Scientist: How does a nanobody grip a surface that mixes opposite charges, polar amides and hydrophobic patches? The target is a Bacteroidota auto-transporter adhesin head GIN domain-containing protein.

Its sequence is: MKKIILFLLITLNIGFIYGQTDGVSIIINNNKDIIETELNKTITFYIKGLSVSEIDRFKSGLKQIQGIKLHFLTLTNQQLNVANGKIEMTKTYDKKQLITFLGKYNIKEIVINGKPKTVKDFFYKKENGQLITK

The starting nanobody, numbered sequentially, is: EVQLVESGGGLVQAGGSLRLSCAASGRTFSDYEFGWFRQAPGKERTFVARIGTSGSSTYYADSVKGRFTISRDNAKNTVYLQMNSLKPEDTAIYYCAANYKYSVNPEYYYWGQGTQVTVSS

A model of the two together, with the target as the first chain:
Amino acid sequence: MKKIILFLLITLNIGFIYGQTDGVSIIINNNKDIIETELNKTITFYIKGLSVSEIDRFKSGLKQIQGIKLHFLTLTNQQLNVANGKIEMTKTYDKKQLITFLGKYNIKEIVINGKPKTVKDFFYKKENGQLITK
Amino acid sequence: EVQLVESGGGLVQAGGSLRLSCAASGRTFSDYEFGWFRQAPGKERTFVARIGTSGSSTYYADSVKGRFTISRDNAKNTVYLQMNSLKPEDTAIYYCAANYKYSVNPEYYYWGQGTQVTVSS
């Protein structure tokens, strides 16, 4: 009984992650859409791949991340699953919470000027081929 | 450059079925998402269905939900539109369209030349 329940939970989680979307991408068309000052960073972006119902939950989740201010997130094309948004991040925003949150929505890549990076590569820099996670 | 060629159109009686195909060439098929659009005589071209790069994400216009199914075969570089329970209102030229997976442009960039579907009563 206990083994059957655990197996079902594991199978359901794997199935939901892979079977729900083709993946969700954050797309930043131009480096000028990332504005960084000594106090904050502001990113204007698109999200491609979230359903209409997922956009409302995504908005709510972003607002709960420490150090993140959501300026807007607006569906720009329902047929193409594209929304446009803008966030502001303080220098002490909860980076781990944000990365975990993005993973919850199957966001694997952040694309800048057409060049994809993994979410971790975008938020953490590398030294000697190793990610600096702090 | 992506080239798109539609086939499978024709004349069918109401209640019947047709399967449209869209053969794609010129670039890596798996990097593209695809859509079907249609244009009735004297009307603007309208959205029918969209499919993501792996084929697991689909979206349909309300007028075709439950009757039409978009699919793709990445091994054959082909997109399909299975059309069931056809109505005279489905009569149109059907176009296949493609966009790069990271494009946020609301308009598709690549278009086929279309295939005619005529549904008689």
């Amino acid at each position: 009984m206990k083994k059957i329940i655990l197996f079902l939970l594991i199978t359901l989680n794997i199935g939901f992650i892979y079977g729900q979307t083709d993946g969700v991408s954050i797309i930043i068309n131009n480096n000028k859409d990332i504005i960084e000052t000594e106090l904050n960073k502001t990113i204007t972006f698109y999200i491609k791949g979230l359903s209409v119902s997922e956009i409302d939950r995504f908005k709510s989740g972003l607002k709960q991340i420490q150090g993140i201010k959501l300026h807007f997130l607006t569906l720009t094309n329902q047929q193409l699953n594209v929304a446009n948004g803008k966030i502001e991040m303080t220098k002490t925003y909860d980076k781990k919470q944000l990365i975990t949150f993005l993973g919850k929505y199957n966001i694997k890549e952040i694309v800048i000027n057409g060049k994809p990076k993994t979410v971790k590569d975008f938020f953490y820099k590398k030294e000697n081929g190793q990610l600096i996670t702090k | 450059e992506v080239q798109l060629v539609e086939s499978g159109g024709g004349l069918v009686q109401a209640g019947g079925s047709l399967r449209l195909s869209c053969a794609a060439s010129g670039r890596t098929f798996s990097d593209y998402e695809f859509g079907w659009f249609r244009q009735a005589p004297g009307k603007e071209r309208t959205f029918v269905a969209r499919i993501g790069t792996s084929g697991s994400s689909t979206y349909y216009a309300d007028s075709v939900k439950g009757r039409f199914t978009i699919s793709r075969d990445n091994a054959k570089n082909t997109v399909y539109l299975q059309m069931n329970s056809l109505k005279p209102e489905d009569t149109a030229i059907y176009y296949c369209a493609a966009n790069y997976k990271y494009s946020v442009n609301p308009e598709y960039y690549y278009w086929g030349q279309g295939t005619q579907v005529t549904v008689s009563s």

Colleague: All structures and binding outcomes here are computed, not measured.

Scientist: Do G52R and S54R, in CDR2, push predicted affinity up or down?

Colleague: Sharply up, by prediction, making this mutant the current lead. Arg52 packs against target Asp22, which glycine only grazed, and hydrogen-bonds to target Gly23. Arg54 extends serine's reach to target Gln20 and Thr21. Long, positive side chains plausibly suit this acidic loop.

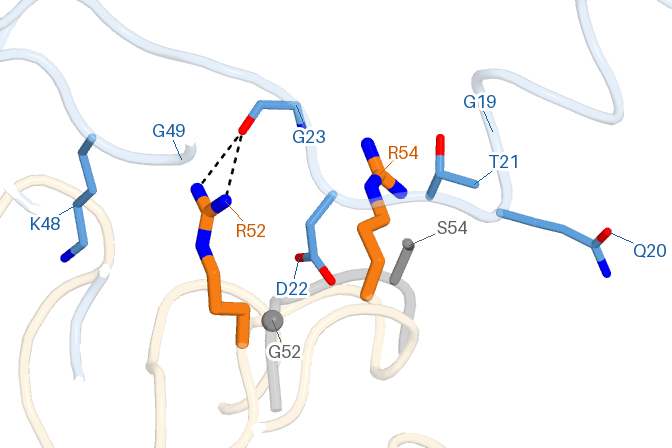
G52R and S54R (old side chains gray, new orange) near target Gln20, Thr21 and Asp22 (blue). The close-ups each come from a single predicted structure, whose polar contacts are dashed; the text goes by what most predictions agree on, which may be fewer bonds.

Scientist: Could R52G with R54G boost modelled binding?

Colleague: No, predicted binding falls steeply. Gly54 keeps a backbone hydrogen bond to target Asp22, but the arginines' packing disappears, suggesting that side chains matter here.

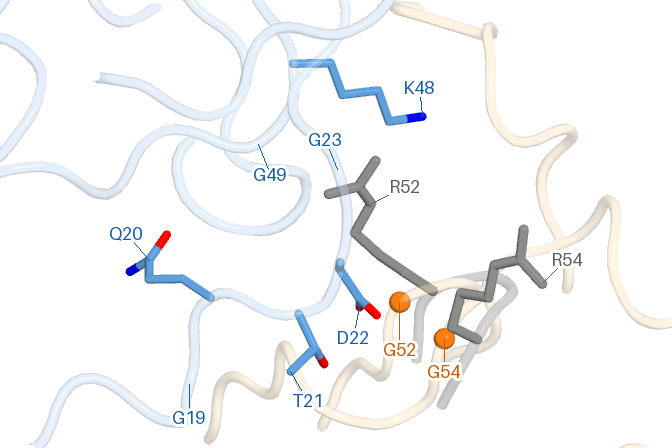
R52G and R54G near target Thr21 and Asp22.

Scientist: Would E33D with N105G be expected to raise or lower binding?

Colleague: Raise it, the predictions say, and both carry forward. In CDR1, the shorter Asp33 preserves the salt bridge to target Lys48. In CDR3, Asn105 only brushed target Leu80, whereas Gly105's backbone hydrogen-bonds to target Asn77, perhaps through added flexibility. Either replacement could be responsible.

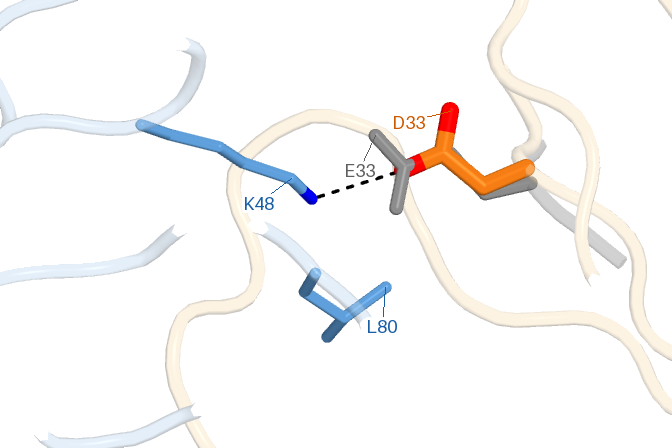
E33D near target Lys48 and Leu80.

Scientist: How would you classify predicted binding after S56N and V104Y?

Colleague: Greatly decreased, as modelled. Tyr104 retains valine's hydrophobic contacts and hydrogen-bonds to target Asn29, but Asn56 gives up serine's hydrogen bonds to target Asp22. That loss may outweigh the gain.

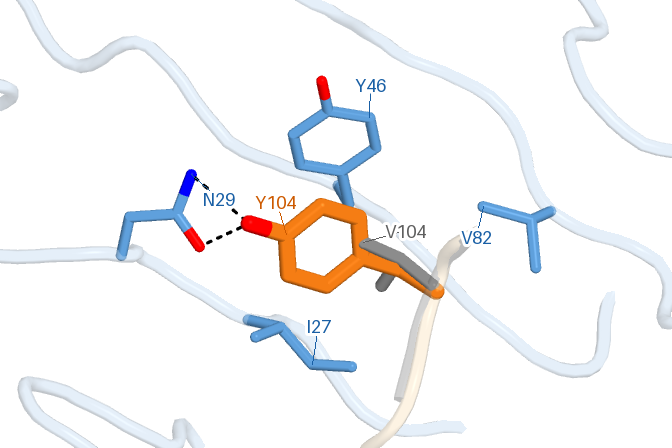
V104Y near target Ile27, Asn29, Tyr46 and Val82.

Scientist: Are Y59P, Y100R and V104M positive, negative or null for computed affinity?

Colleague: Strongly negative, most likely. In the current lead, Tyr59 lies against target Gln78 and Gln79, and Val104 against a hydrophobic patch, while Tyr100 makes little contact. The mutant cannot be placed reliably, so its contacts offer no explanation.

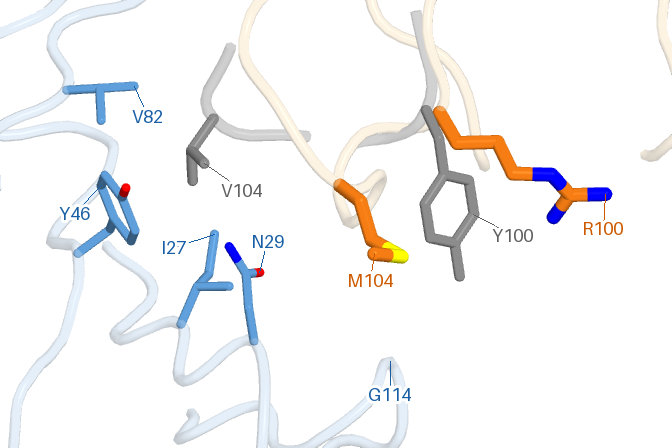
V104M and Y100R, overlaid on the earlier pose, near target Ile27, Tyr46 and Gly114.

Scientist: Which way do T53P, P106T and Y108W push modelled affinity?

Colleague: Up, by prediction, and this becomes the current lead. Tyr108 scarcely reached target Leu80; the larger Trp108 rests against it and hydrogen-bonds to target Gln79. Pro53 surrenders hydrogen bonds to target Asp22, and Thr106 remains peripheral. Tryptophan is a tempting explanation, but its effect isn't isolated.

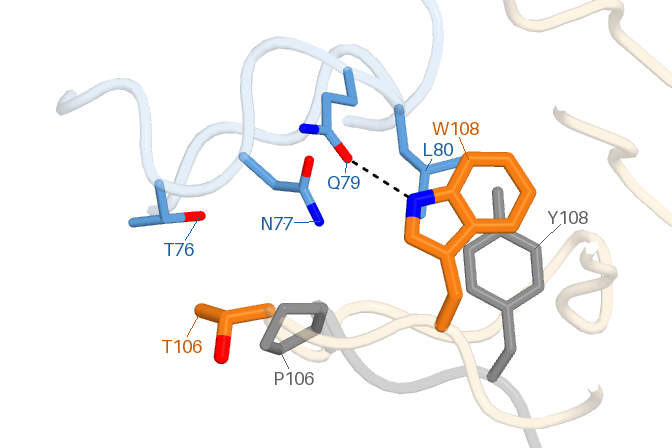
Y108W and P106T near target Asn77, Gln79 and Leu80.

Scientist: Could V104I with G105P strengthen predicted binding?

Colleague: No, it is expected to weaken greatly. Ile104 loses valine's contact with target Val82. Pro105 meets target Leu80 but drops the backbone bond to target Asn77, possibly because proline is rigid and lacks an amide hydrogen.

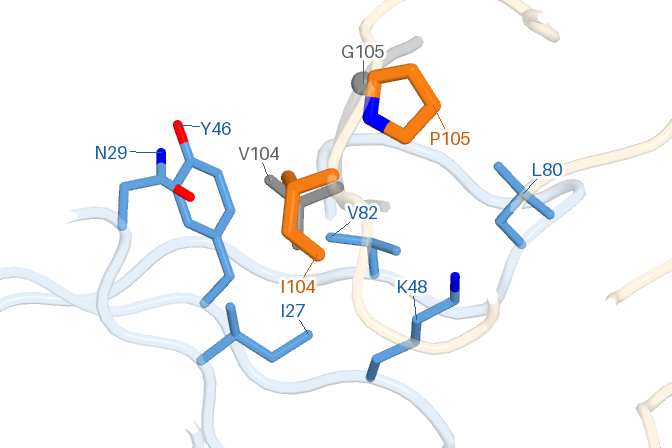
V104I and G105P near target Tyr46, Leu80 and Val82.

Scientist: Are D33S, Y102R and S103D predicted to raise or lower binding?

Colleague: Lower it substantially, we'd expect. No dependable pose emerges, so the cause is uncertain. Ser33 lacks the charge that paired with target Lys48, and Arg102 lacks the ring that lay against target Val111 and Pro116.

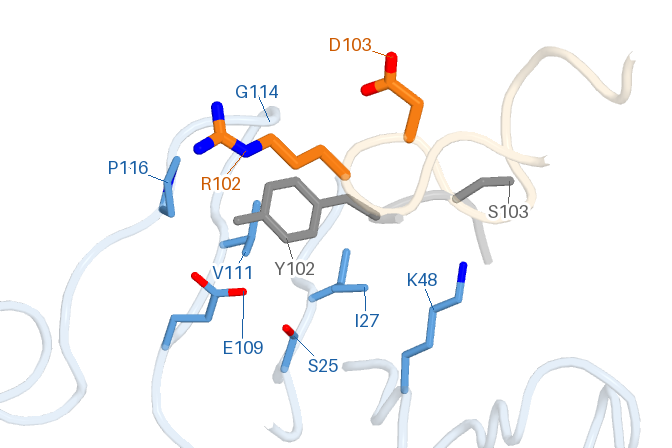
Y102R and S103D, overlaid on the earlier pose, near target Lys48 and Glu109.

Scientist: Is modelled binding increased, decreased or unchanged with R52S and Y102R?

Colleague: Decreased, as computed. Arg102 turns tyrosine's hydrogen bond with target Glu109 into a salt bridge, and Ser52 hydrogen-bonds to target Asp22. However, binder Arg54 loses its packing against target Gln20 and Thr21, which may cost more.

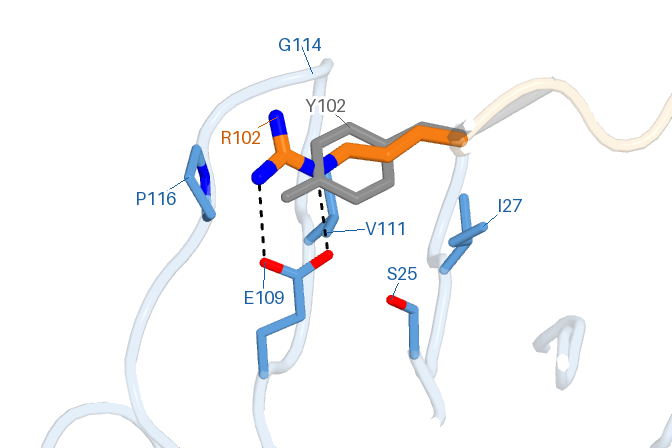
Y102R near target Glu109, Val111 and Pro116.

Scientist: How do you rate N99D with W108E?

Colleague: Strongly negative for predicted affinity. Asp99 keeps asparagine's contact with target Leu80 and adds a salt bridge to target Lys48, but Glu108 loses tryptophan's contacts entirely. A carboxylate is probably a poor cover for leucine.

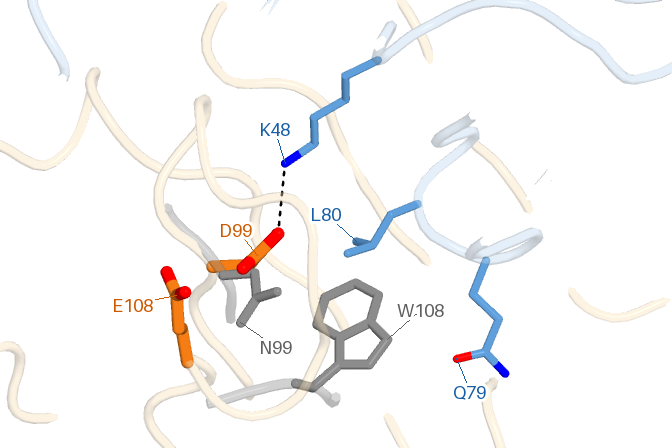
N99D and W108E near target Lys48, Gln79 and Leu80.

Scientist: Do D33L, S56N and K101Y move computed affinity up or down?

Colleague: Far down, by prediction. Leu33 cannot form the salt bridge to target Lys48, and Asn56 loses serine's side-chain bond to the target Asp22 carboxylate. Tyr101's new hydrogen bond to target Ser25 apparently cannot compensate.

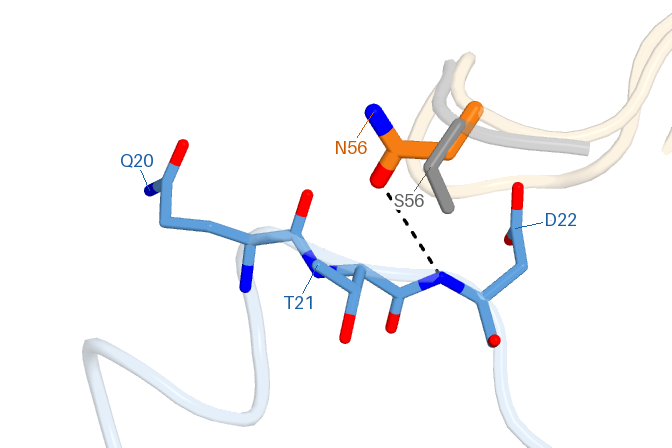
S56N near target Gln20, Thr21 and Asp22.

Scientist: Could R52I with W108L improve predicted binding?

Colleague: No, modelled binding drops sharply, and the nanobody shifts position. Ile52 still touches target Asp22 but no longer target Lys48, while Leu108 finds no lasting partner. Hydrophobicity alone seems insufficient.

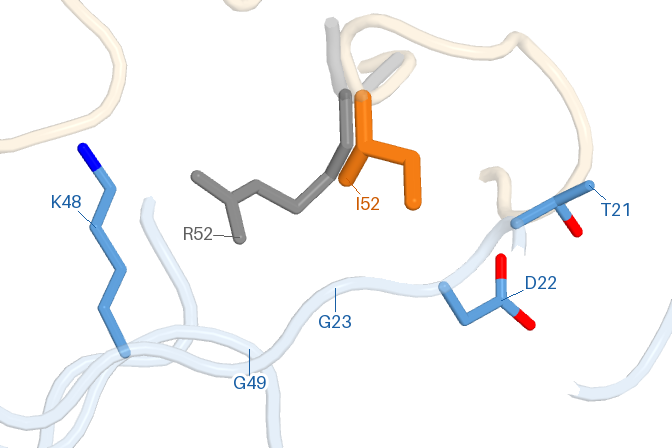
R52I near target Asp22 and Lys48.

Scientist: Against the current lead, would R52Y, V104K and T106L be expected to raise or lower binding?

Colleague: Lower it, most likely. Lys104 leaves the hydrophobic patch of target Ile27, Tyr46 and Val82, and Leu106 moves in, perhaps softening the loss. Tyr52 adds hydrogen bonds, but binder Tyr100 and Ser103 lose their backbone bonds to target Lys48.

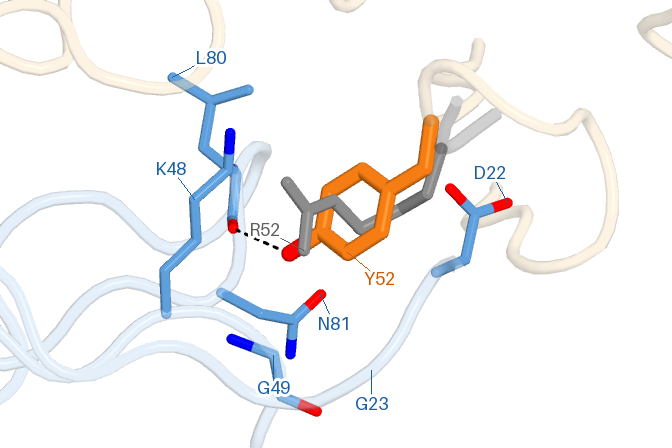
R52Y near target Asp22, Lys48, Gly49 and Leu80.

Scientist: How would you classify predicted binding with R50Y, G55A and S103G?

Colleague: Greatly decreased, as modelled. Tyr50 trades arginine's hydrogen bonds to target Gln79 and Asn81 for one to target Leu80. Ala55 loses glycine's backbone bond to target Asp22, while Gly103 preserves serine's to target Lys48. That hints at trouble in CDR2.

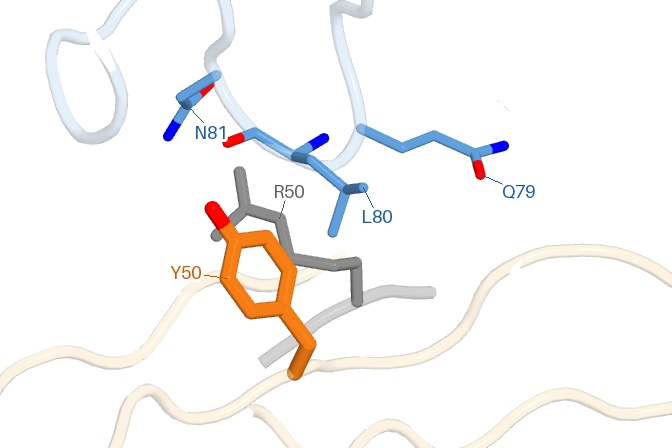
R50Y near target Gln79, Leu80 and Asn81.

Scientist: What is your rating for Y100W, K101R and Y102R?

Colleague: Strongly negative, by prediction. Both arginines form salt bridges with target Glu109, yet binder positions 100 and 101 lose their backbone bonds to target Lys48. Charge pairing may come at the expense of CDR3's fit.

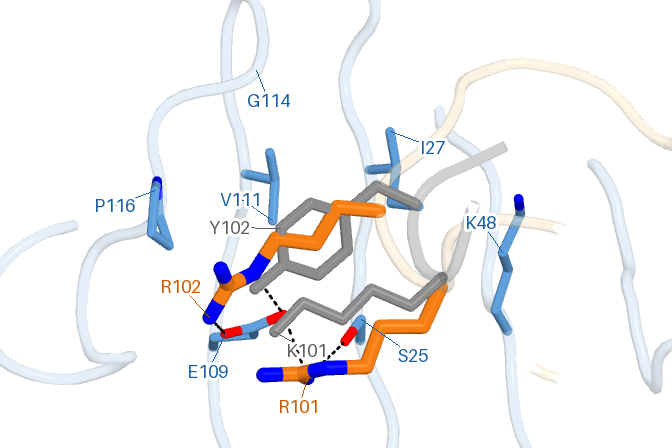
K101R and Y102R near target Lys48 and Glu109.

Scientist: Do R52T and S56L push predicted affinity up or down?

Colleague: Down, we'd expect. Thr52 hydrogen-bonds to target Asp22, but Leu56 merely rests against that residue, where serine made a hydrogen-bond network. Binder Arg54 also loses packing, suggesting a looser hold on the target loop.

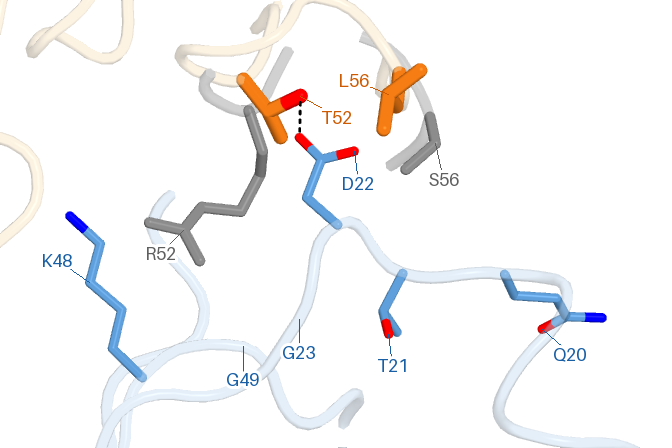
R52T and S56L near target Thr21 and Asp22.

Scientist: Which design comes out best overall?

Colleague: The one carrying E33D, G52R, T53P, S54R, N105G, P106T and Y108W, predicted to bind far better than the start, with a confidently modelled interface.

Its sequence is: EVQLVESGGGLVQAGGSLRLSCAASGRTFSDYDFGWFRQAPGKERTFVARIRPRGSSTYYADSVKGRFTISRDNAKNTVYLQMNSLKPEDTAIYYCAANYKYSVGTEWYYWGQGTQVTVSS

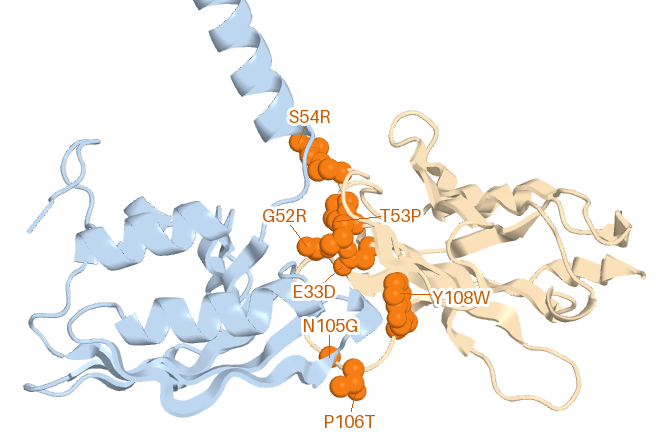
The final complex, with target pale blue, binder pale orange and side chains differing from the start as orange spheres.

Scientist: So what does this target want from a binder?

Colleague: The predictions favor a CDR2 that surrounds target Asp22, with arginines at 52 and 54 beside small Gly55 and Ser56. For target Lys48, they favor an acid at binder position 33 and backbone hydrogen bonds from CDR3. Compact, hydrophobic Val104 suits target Ile27, Tyr46 and Val82, with flexible Gly105 next door. Aromatic Tyr102 covers target Val111 and Pro116, while binder Arg50, Tyr59 and Trp108 combine packing and hydrogen bonding around target Gln79 and Leu80.

Because the replacements come in groups, these individual preferences are inferences. The predictions disfavor mutants that remove the acid at 33, enlarge 55 or 56, strip the ring from 102 or 108, or gain salt bridges while sacrificing existing packing and backbone bonds.